# Fitting a nanobody to a conserved protein from Tepidicaulis

The surface this nanobody covers, on a conserved protein from Tepidicaulis, runs from a proline-rich N-terminal segment across a helix bearing both nonpolar and charged side chains. A second helix and a short stretch near the C-terminus complete the patch.

Target sequence: MPSPIPVMAARWKEAWESLDPDRIADLYAPDAKHKSSVVARLAPEAKDNTLNGREEIRAYAKKVAGNISSFRADIIGVVTEGNKAAVEYWRVRNGEKAQRARVLELIEWEGEYLTDVRVYHE

Starting nanobody: QVKLEESGGGLVQAGGSLRLSCAASGSTSSIYVMGWFRQAPGKEREFVADISSFNGYTYYADSVKGRFTIYRDNYKNTVYLQMNSLKPEDTAVYYCNAKDYLYLKKYWGQGTQVTVSS

Computed backbone of the complex, before any changes:
Amino acid sequence: MPSPIPVMAARWKEAWESLDPDRIADLYAPDAKHKSSVVARLAPEAKDNTLNGREEIRAYAKKVAGNISSFRADIIGVVTEGNKAAVEYWRVRNGEKAQRARVLELIEWEGEYLTDVRVYHE
Amino acid sequence: QVKLEESGGGLVQAGGSLRLSCAASGSTSSIYVMGWFRQAPGKEREFVADISSFNGYTYYADSVKGRFTIYRDNYKNTVYLQMNSLKPEDTAVYYCNAKDYLYLKKYWGQGTQVTVSS
């Protein structure tokens, strides 16, 4: 059971667990960045594993949704400072809890929009 | 605790309209999304629409886009679902849902029946 979390972390979790590319993209500011090693796998043309802008993130989210049947981010803990949070969670794909991965996700926001997201895998 | 009270269901002919209401009471300050799901007999509960209390964005299931509109009362923690051009396939119990960001809890109403006759 995690400590109380900021609303932006809850919105991030809900949007990604929906696997709806439009819900996911709408979280991000128009010029937001999203960096992850999974970007390299699904969008190999992306420089430095980084998606630049809401529309690249939308296209990436469509690819993620097409490659898995479900996504859960089971939160282990959250550390928050101002408009930034580090979210540690178990990533569970396709209900396969035995194959879960531990992930740390750094999220930053301004107002209602994520501006920078960096994902680190064990 | 959050309590959700639905109203507005009923019997309507195909092509008609209904408006559902859901009022949230209790500890509502951390509710960030409210919306509607529905369940037809013998089927799983399915998403219909929701609206963010945070930024007002709305999302709809494909089956209801263009026919249903979700909106909220800025002052009363109430969401509405305007259902137009109703079809027999829309017949279901409609459940209000609210999501709390502090502890990631979900709350459900008891449901309101919508029946669309041919």

All structures, gains, losses and neutral effects here are computed estimates, not measurements. Residues are numbered sequentially along each chain, without an antibody numbering scheme. Each step mutates the working design, meaning the best nanobody so far, and is compared with it.

## Step 1: Asn55Thr

True or false: Asn55Thr favors binding to the target.

Result: False; it is predicted to disfavor binding heavily, so Asn55 stays.

In CDR2, Asn55 hydrogen-bonds to target Glu112. With threonine, the nanobody has no reliable placement. Both side chains are polar, but threonine branches next to the backbone and may fit this loop poorly.

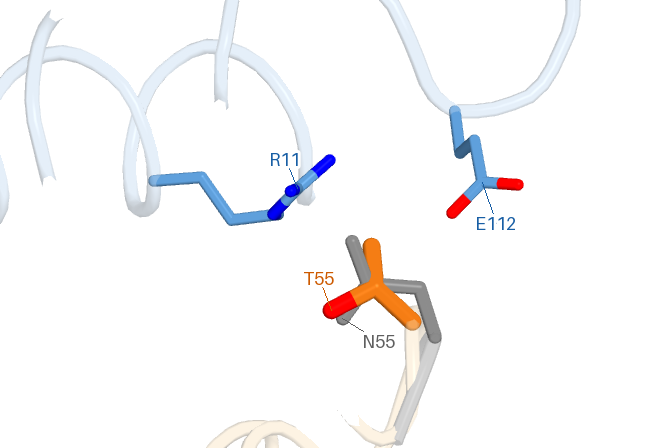
Asn55Thr is overlaid on the earlier pose near target Arg11 and Glu112, with the old side chain gray, the new one orange and target residues blue. These views use one predicted model apiece and draw its polar contacts as dashes; some don't hold up in repeat predictions, and the text doesn't count them.

## Step 2: Tyr57Leu + Tyr101Glu + Leu102Arg

Rank Tyr57Leu + Tyr101Glu + Leu102Arg against the working design: which binds more strongly?

Result: The working design, by a wide predicted margin, so it stands.

Tyr57 lies against target Asp26 and hydrogen-bonds to target Tyr113. In CDR3, Tyr101 covers target Val7, and Leu102 forms a backbone-to-backbone hydrogen bond with target Ile5. The variant cannot be positioned with confidence. New charges may suit that nonpolar stretch badly, but no single mutation can be blamed.

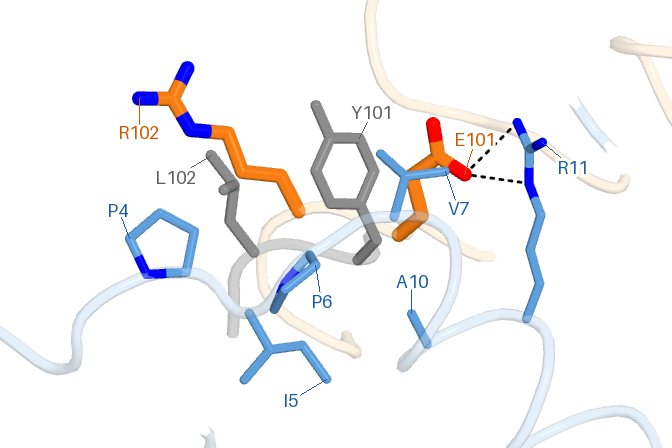
Tyr101Glu and Leu102Arg appear near target Pro4, Ile5, Pro6 and Val7.

## Step 3: Ser53Thr

Would Ser53Thr make binding weaker or stronger?

Result: Stronger, according to the prediction, and Thr53 is kept.

Neither residue at this CDR2 position touches the target consistently, so the contacts leave the gain unexplained.

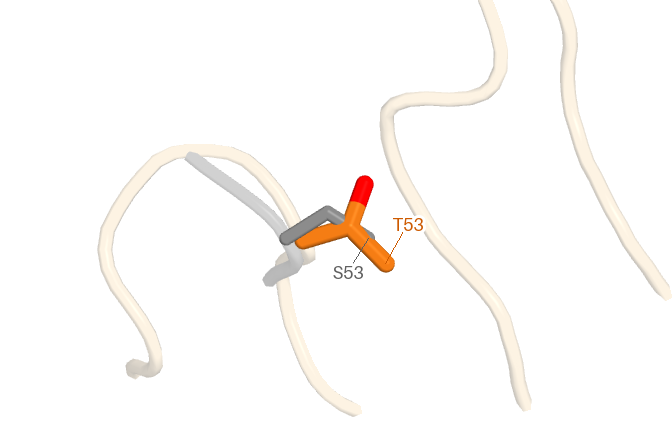
Ser53Thr is shown with no target residue close enough to draw.

## Step 4: Val33Leu

Does Val33Leu disrupt association with the target?

Result: No, modelled association improves, and Leu33 joins the working design.

Val33 in CDR1 makes no lasting contact, whereas leucine rests against target Glu14. Its extra carbon probably lets it reach the nonpolar stem of that glutamate.

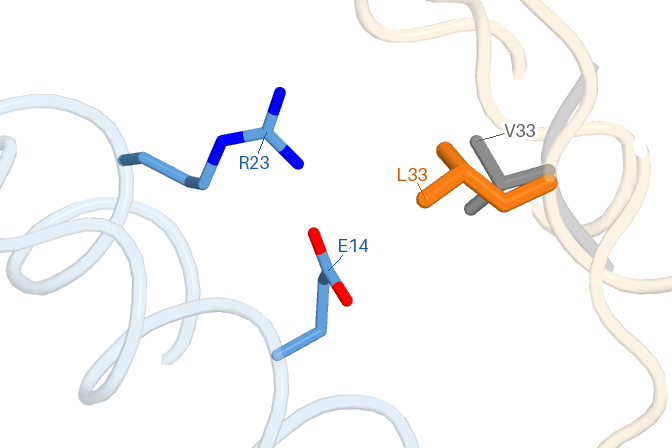
Val33Leu is shown with target Glu14 and Arg23.

## Step 5: Tyr59Gly

How would Tyr59Gly change the interaction?

Result: It is expected to weaken it greatly, so Tyr59 remains.

This CDR2 tyrosine leans on target Arg23 and Asp26 and hydrogen-bonds to the aspartate. Glycine offers neither a ring nor a hydroxyl, which may be why no convincing bound arrangement emerges.

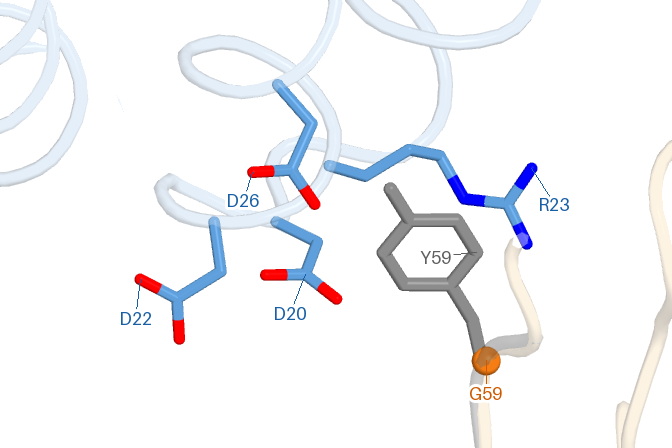
Tyr59Gly is overlaid on the earlier pose beside target Asp20, Asp22, Arg23 and Asp26.

## Step 6: Tyr32Leu

True or false: Tyr32Leu improves on the working design.

Result: False; predicted binding falls sharply, and the mutation is dropped.

Tyr32 in CDR1 spans target Val7, Ala10 and Arg11. Leucine keeps the last two but misses the valine, and binder Tyr59 also loses its packing against target Asp26. A long, flat ring seems to cover this helix face better than a branched chain.

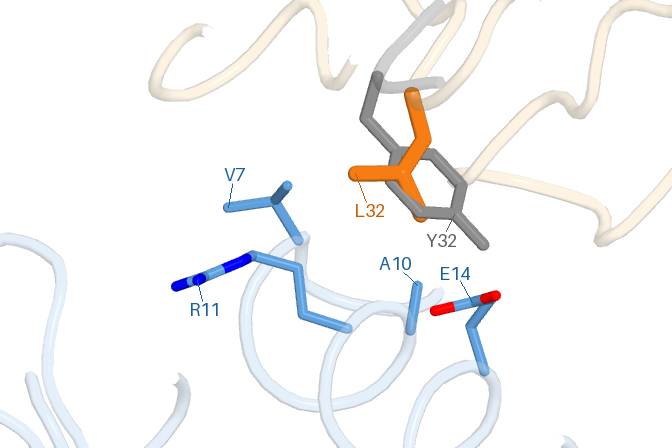
Tyr32Leu appears with target Val7, Ala10, Arg11 and Glu14.

## Step 7: Lys99Arg

Which binds more strongly, the Lys99Arg variant or the working design?

Result: The working design is predicted to be far stronger and keeps its lysine.

Lys99 in CDR3 lies alongside target Glu14 and forms a salt bridge with it. Arginine preserves the charge, yet leaves the nanobody's placement uncertain. Its broader tip may not fit here.

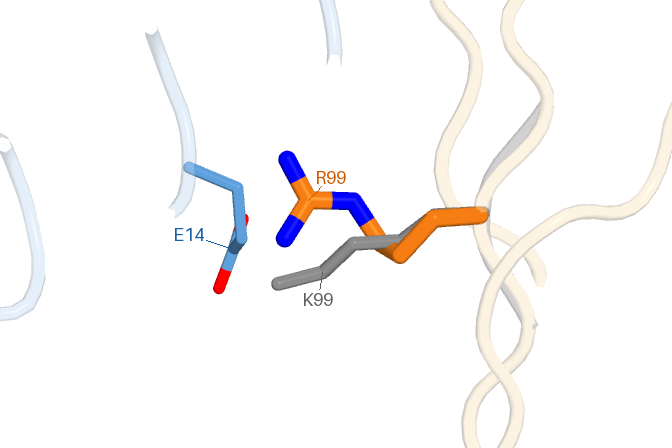
Lys99Arg is overlaid on the earlier pose next to target Glu14.

## Step 8: Tyr101Met

Would the Tyr101Met variant bind more weakly or more strongly?

Result: Much more weakly, by prediction, so it is set aside.

Tyr101 now sits against target Pro6 and Val7. Methionine is hydrophobic but yields no dependable complex, suggesting that a flexible chain cannot replace the ring's flat face.

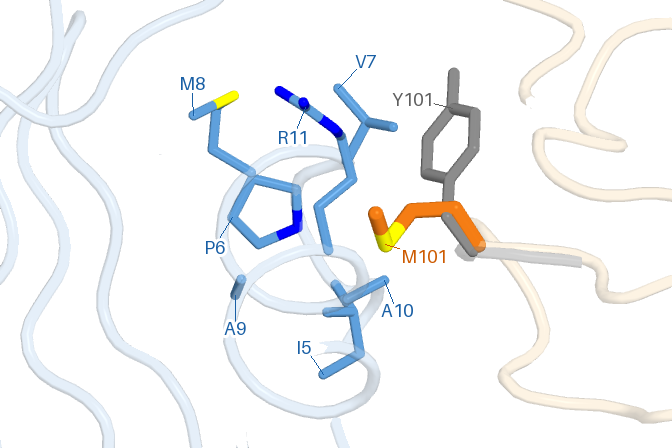
Tyr101Met is overlaid on the earlier pose along target Ile5 through Arg11.

## Step 9: Tyr101Gly

Does Tyr101Gly disrupt association?

Result: Yes, computed association suffers severely, and Tyr101 stays.

Glycine removes the side chain covering target Pro6 and Val7, and no clear binding mode remains. Lost packing and a looser CDR3 could both contribute.

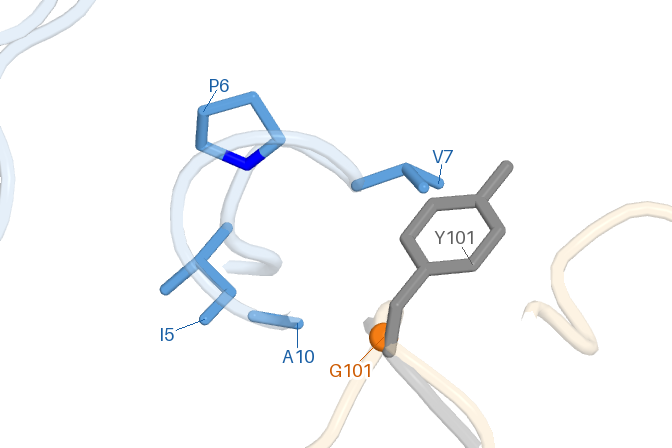
Tyr101Gly is shown with target Ile5, Pro6, Val7 and Ala10.

## Step 10: Leu102Ala

How would Leu102Ala affect the interaction?

Result: It is predicted to strengthen it, and Ala102 is carried forward.

Alanine gives up leucine's contact with target Pro4 but keeps the backbone hydrogen bond to target Ile5. The backbone appears to matter more than side-chain bulk here, although no new contact accounts for the gain.

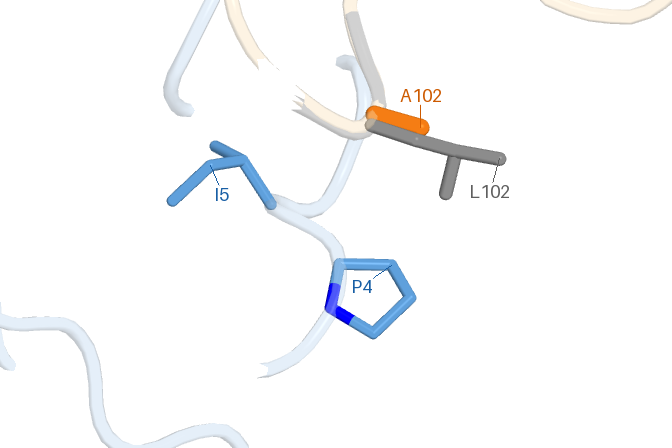
Leu102Ala appears beside target Pro4 and Ile5.

## Step 11: Thr28Ile + Asp100Glu + Lys105Arg

True or false: Thr28Ile + Asp100Glu + Lys105Arg favors binding.

Result: True in the prediction, and all three enter the working design.

Position 28 in CDR1 and positions 100 and 105 in CDR3 make no persistent target contact before or after. Binder Tyr103, however, gains packing against target Pro2. The loops may settle differently, but the credit cannot be assigned to any one mutation.

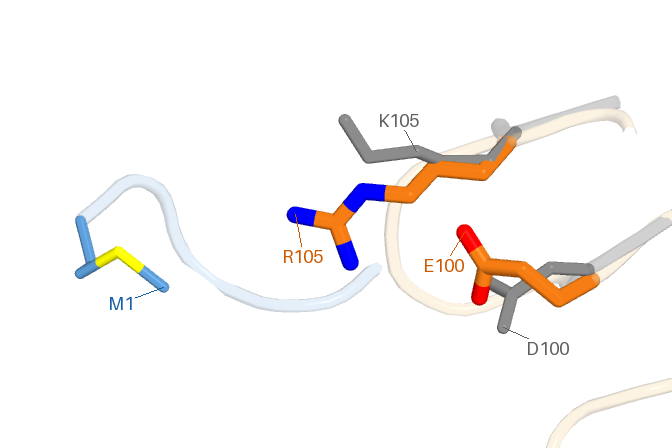
Lys105Arg and Asp100Glu are shown with target Met1.

## Step 12: Leu33Tyr

Rank Leu33Tyr against the working design: which binds more tightly?

Result: The working design has the stronger predicted binding, so Leu33 is retained.

Tyrosine keeps the contact with target Glu14 and reaches target Arg23, while binder Tyr32 gains a hydrogen bond to the backbone of target Ala10. These additions do not explain the decline. Perhaps the ring crowds the neighboring salt bridges.

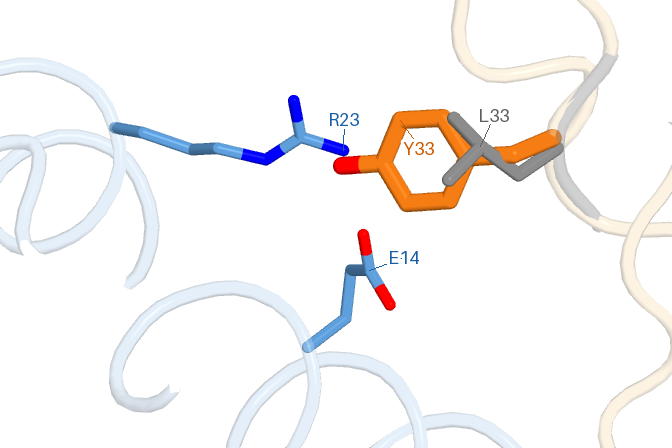
Leu33Tyr appears with target Glu14 and Arg23.

## Step 13: Phe54Val

Would Phe54Val leave binding weaker or stronger?

Result: Probably neither; the predictions are roughly equal, and Phe54 stays.

Phe54 in CDR2 touches target Val7, Met8, Arg11 and Glu112, whereas valine reaches only the arginine. Binder Tyr32 gains packing against target Glu14 as binder Lys99 loses it, and binder Tyr103 parts from target Pro2. The phenyl ring apparently contributes less than its contacts suggest.

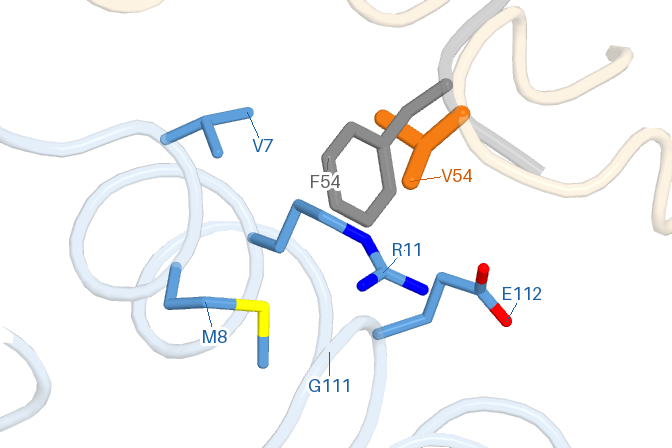
Phe54Val is shown among target Val7, Met8, Arg11 and Glu112.

## Step 14: Tyr32Arg + Phe54Asp + Tyr101Trp

Does Tyr32Arg + Phe54Asp + Tyr101Trp disrupt association?

Result: Yes, the predicted disruption is severe, and none is kept.

All three original rings touch target Val7, and the variant has no trustworthy placement. Arginine could repel target Arg11, aspartate could repel target Glu112, and tryptophan could be too bulky, but their effects cannot be separated.

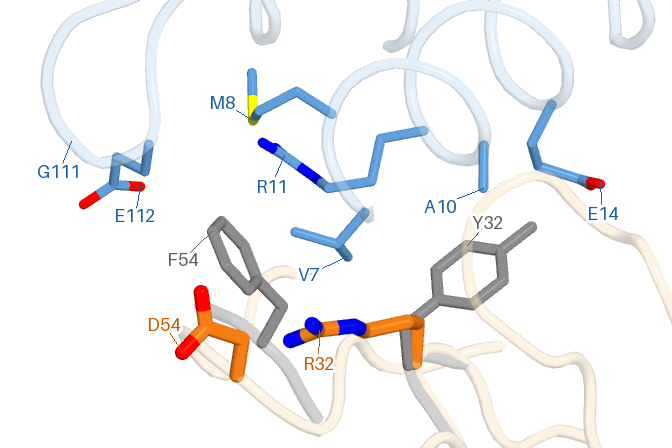
Phe54Asp and Tyr32Arg are overlaid on the earlier pose near target Val7, Arg11, Glu14 and Glu112.

## Step 15: Phe54Leu

How would Phe54Leu change the interaction?

Result: Little change is predicted, and the working design stands.

Leucine loses target Val7 and Met8 and only grazes target Arg11 and Glu112, again suggesting that the ring is dispensable. Binder Asn55 also loses its hydrogen bond to that glutamate, so this bond alone is unlikely to explain the cost of Asn55Thr.

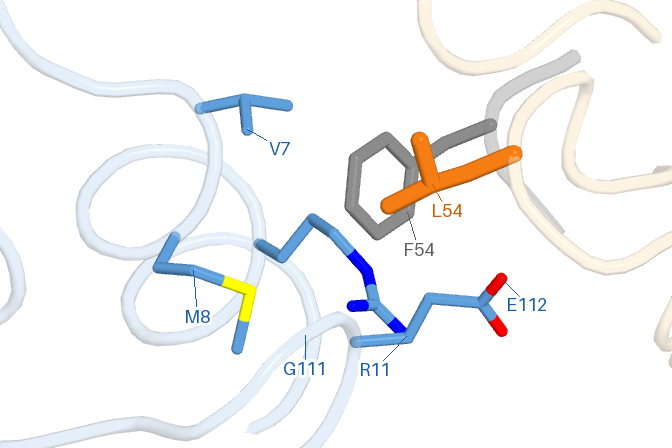
Phe54Leu appears among target Val7, Met8, Arg11 and Glu112.

## Step 16: Tyr101Leu

True or false: Tyr101Leu favors binding.

Result: False; modelled binding is far poorer, and tyrosine is retained.

Replacing the ring over target Pro6 and Val7 leaves the complex poorly defined. As with methionine, hydrophobicity seems insufficient without tyrosine's shape.

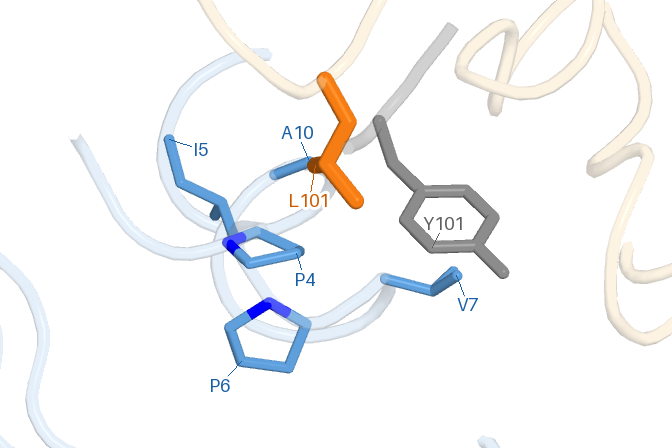
Tyr101Leu is shown with target Pro4, Ile5, Pro6, Val7 and Ala10.

## Thr28Ile + Val33Leu + Ser53Thr + Asp100Glu + Leu102Ala + Lys105Arg

The best design overall is the one reached in step 11. It carries these six mutations, has a confidently modelled interface and is predicted to bind far better than the starting nanobody.

Final sequence: QVKLEESGGGLVQAGGSLRLSCAASGSISSIYLMGWFRQAPGKEREFVADISTFNGYTYYADSVKGRFTIYRDNYKNTVYLQMNSLKPEDTAVYYCNAKEYAYLRKYWGQGTQVTVSS

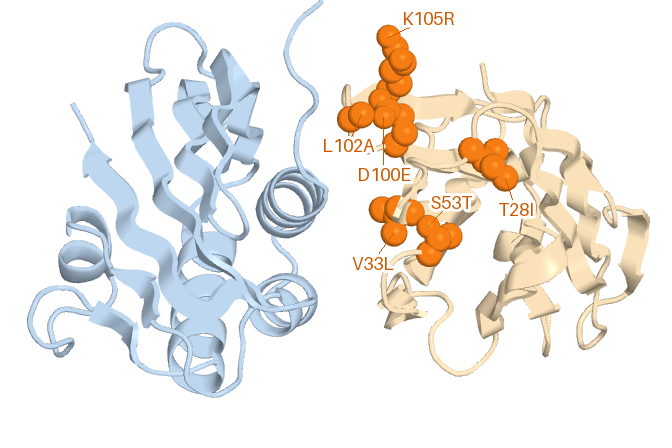
The whole final complex shows the target in pale blue, the binder in pale orange and the side chains that differ from the start as orange spheres.

## What this target wants from a binder

The predictions favor tyrosines at binder positions 32 and 101, against the target's first helix and the proline before it, and at position 59, against target Arg23 and Asp26. Around target Glu14, they favor binder Lys99 for the salt bridge and a medium-sized leucine at position 33. Binder Asp50, Tyr57, Tyr103 and Leu104 also line the interface, though none is tested alone.

Alanine is favored over leucine at binder position 102, where the backbone makes the hydrogen bond. Asn55 and Thr53 are preferred in CDR2, while position 54 accepts phenylalanine, valine or leucine. Ile28, Glu100 and Arg105 are supported only as a group.

The predictions argue against trading the three key tyrosines for nonaromatic residues, enlarging position 33 to tyrosine, or assuming that similar chemistry makes Lys99Arg or Asn55Thr safe.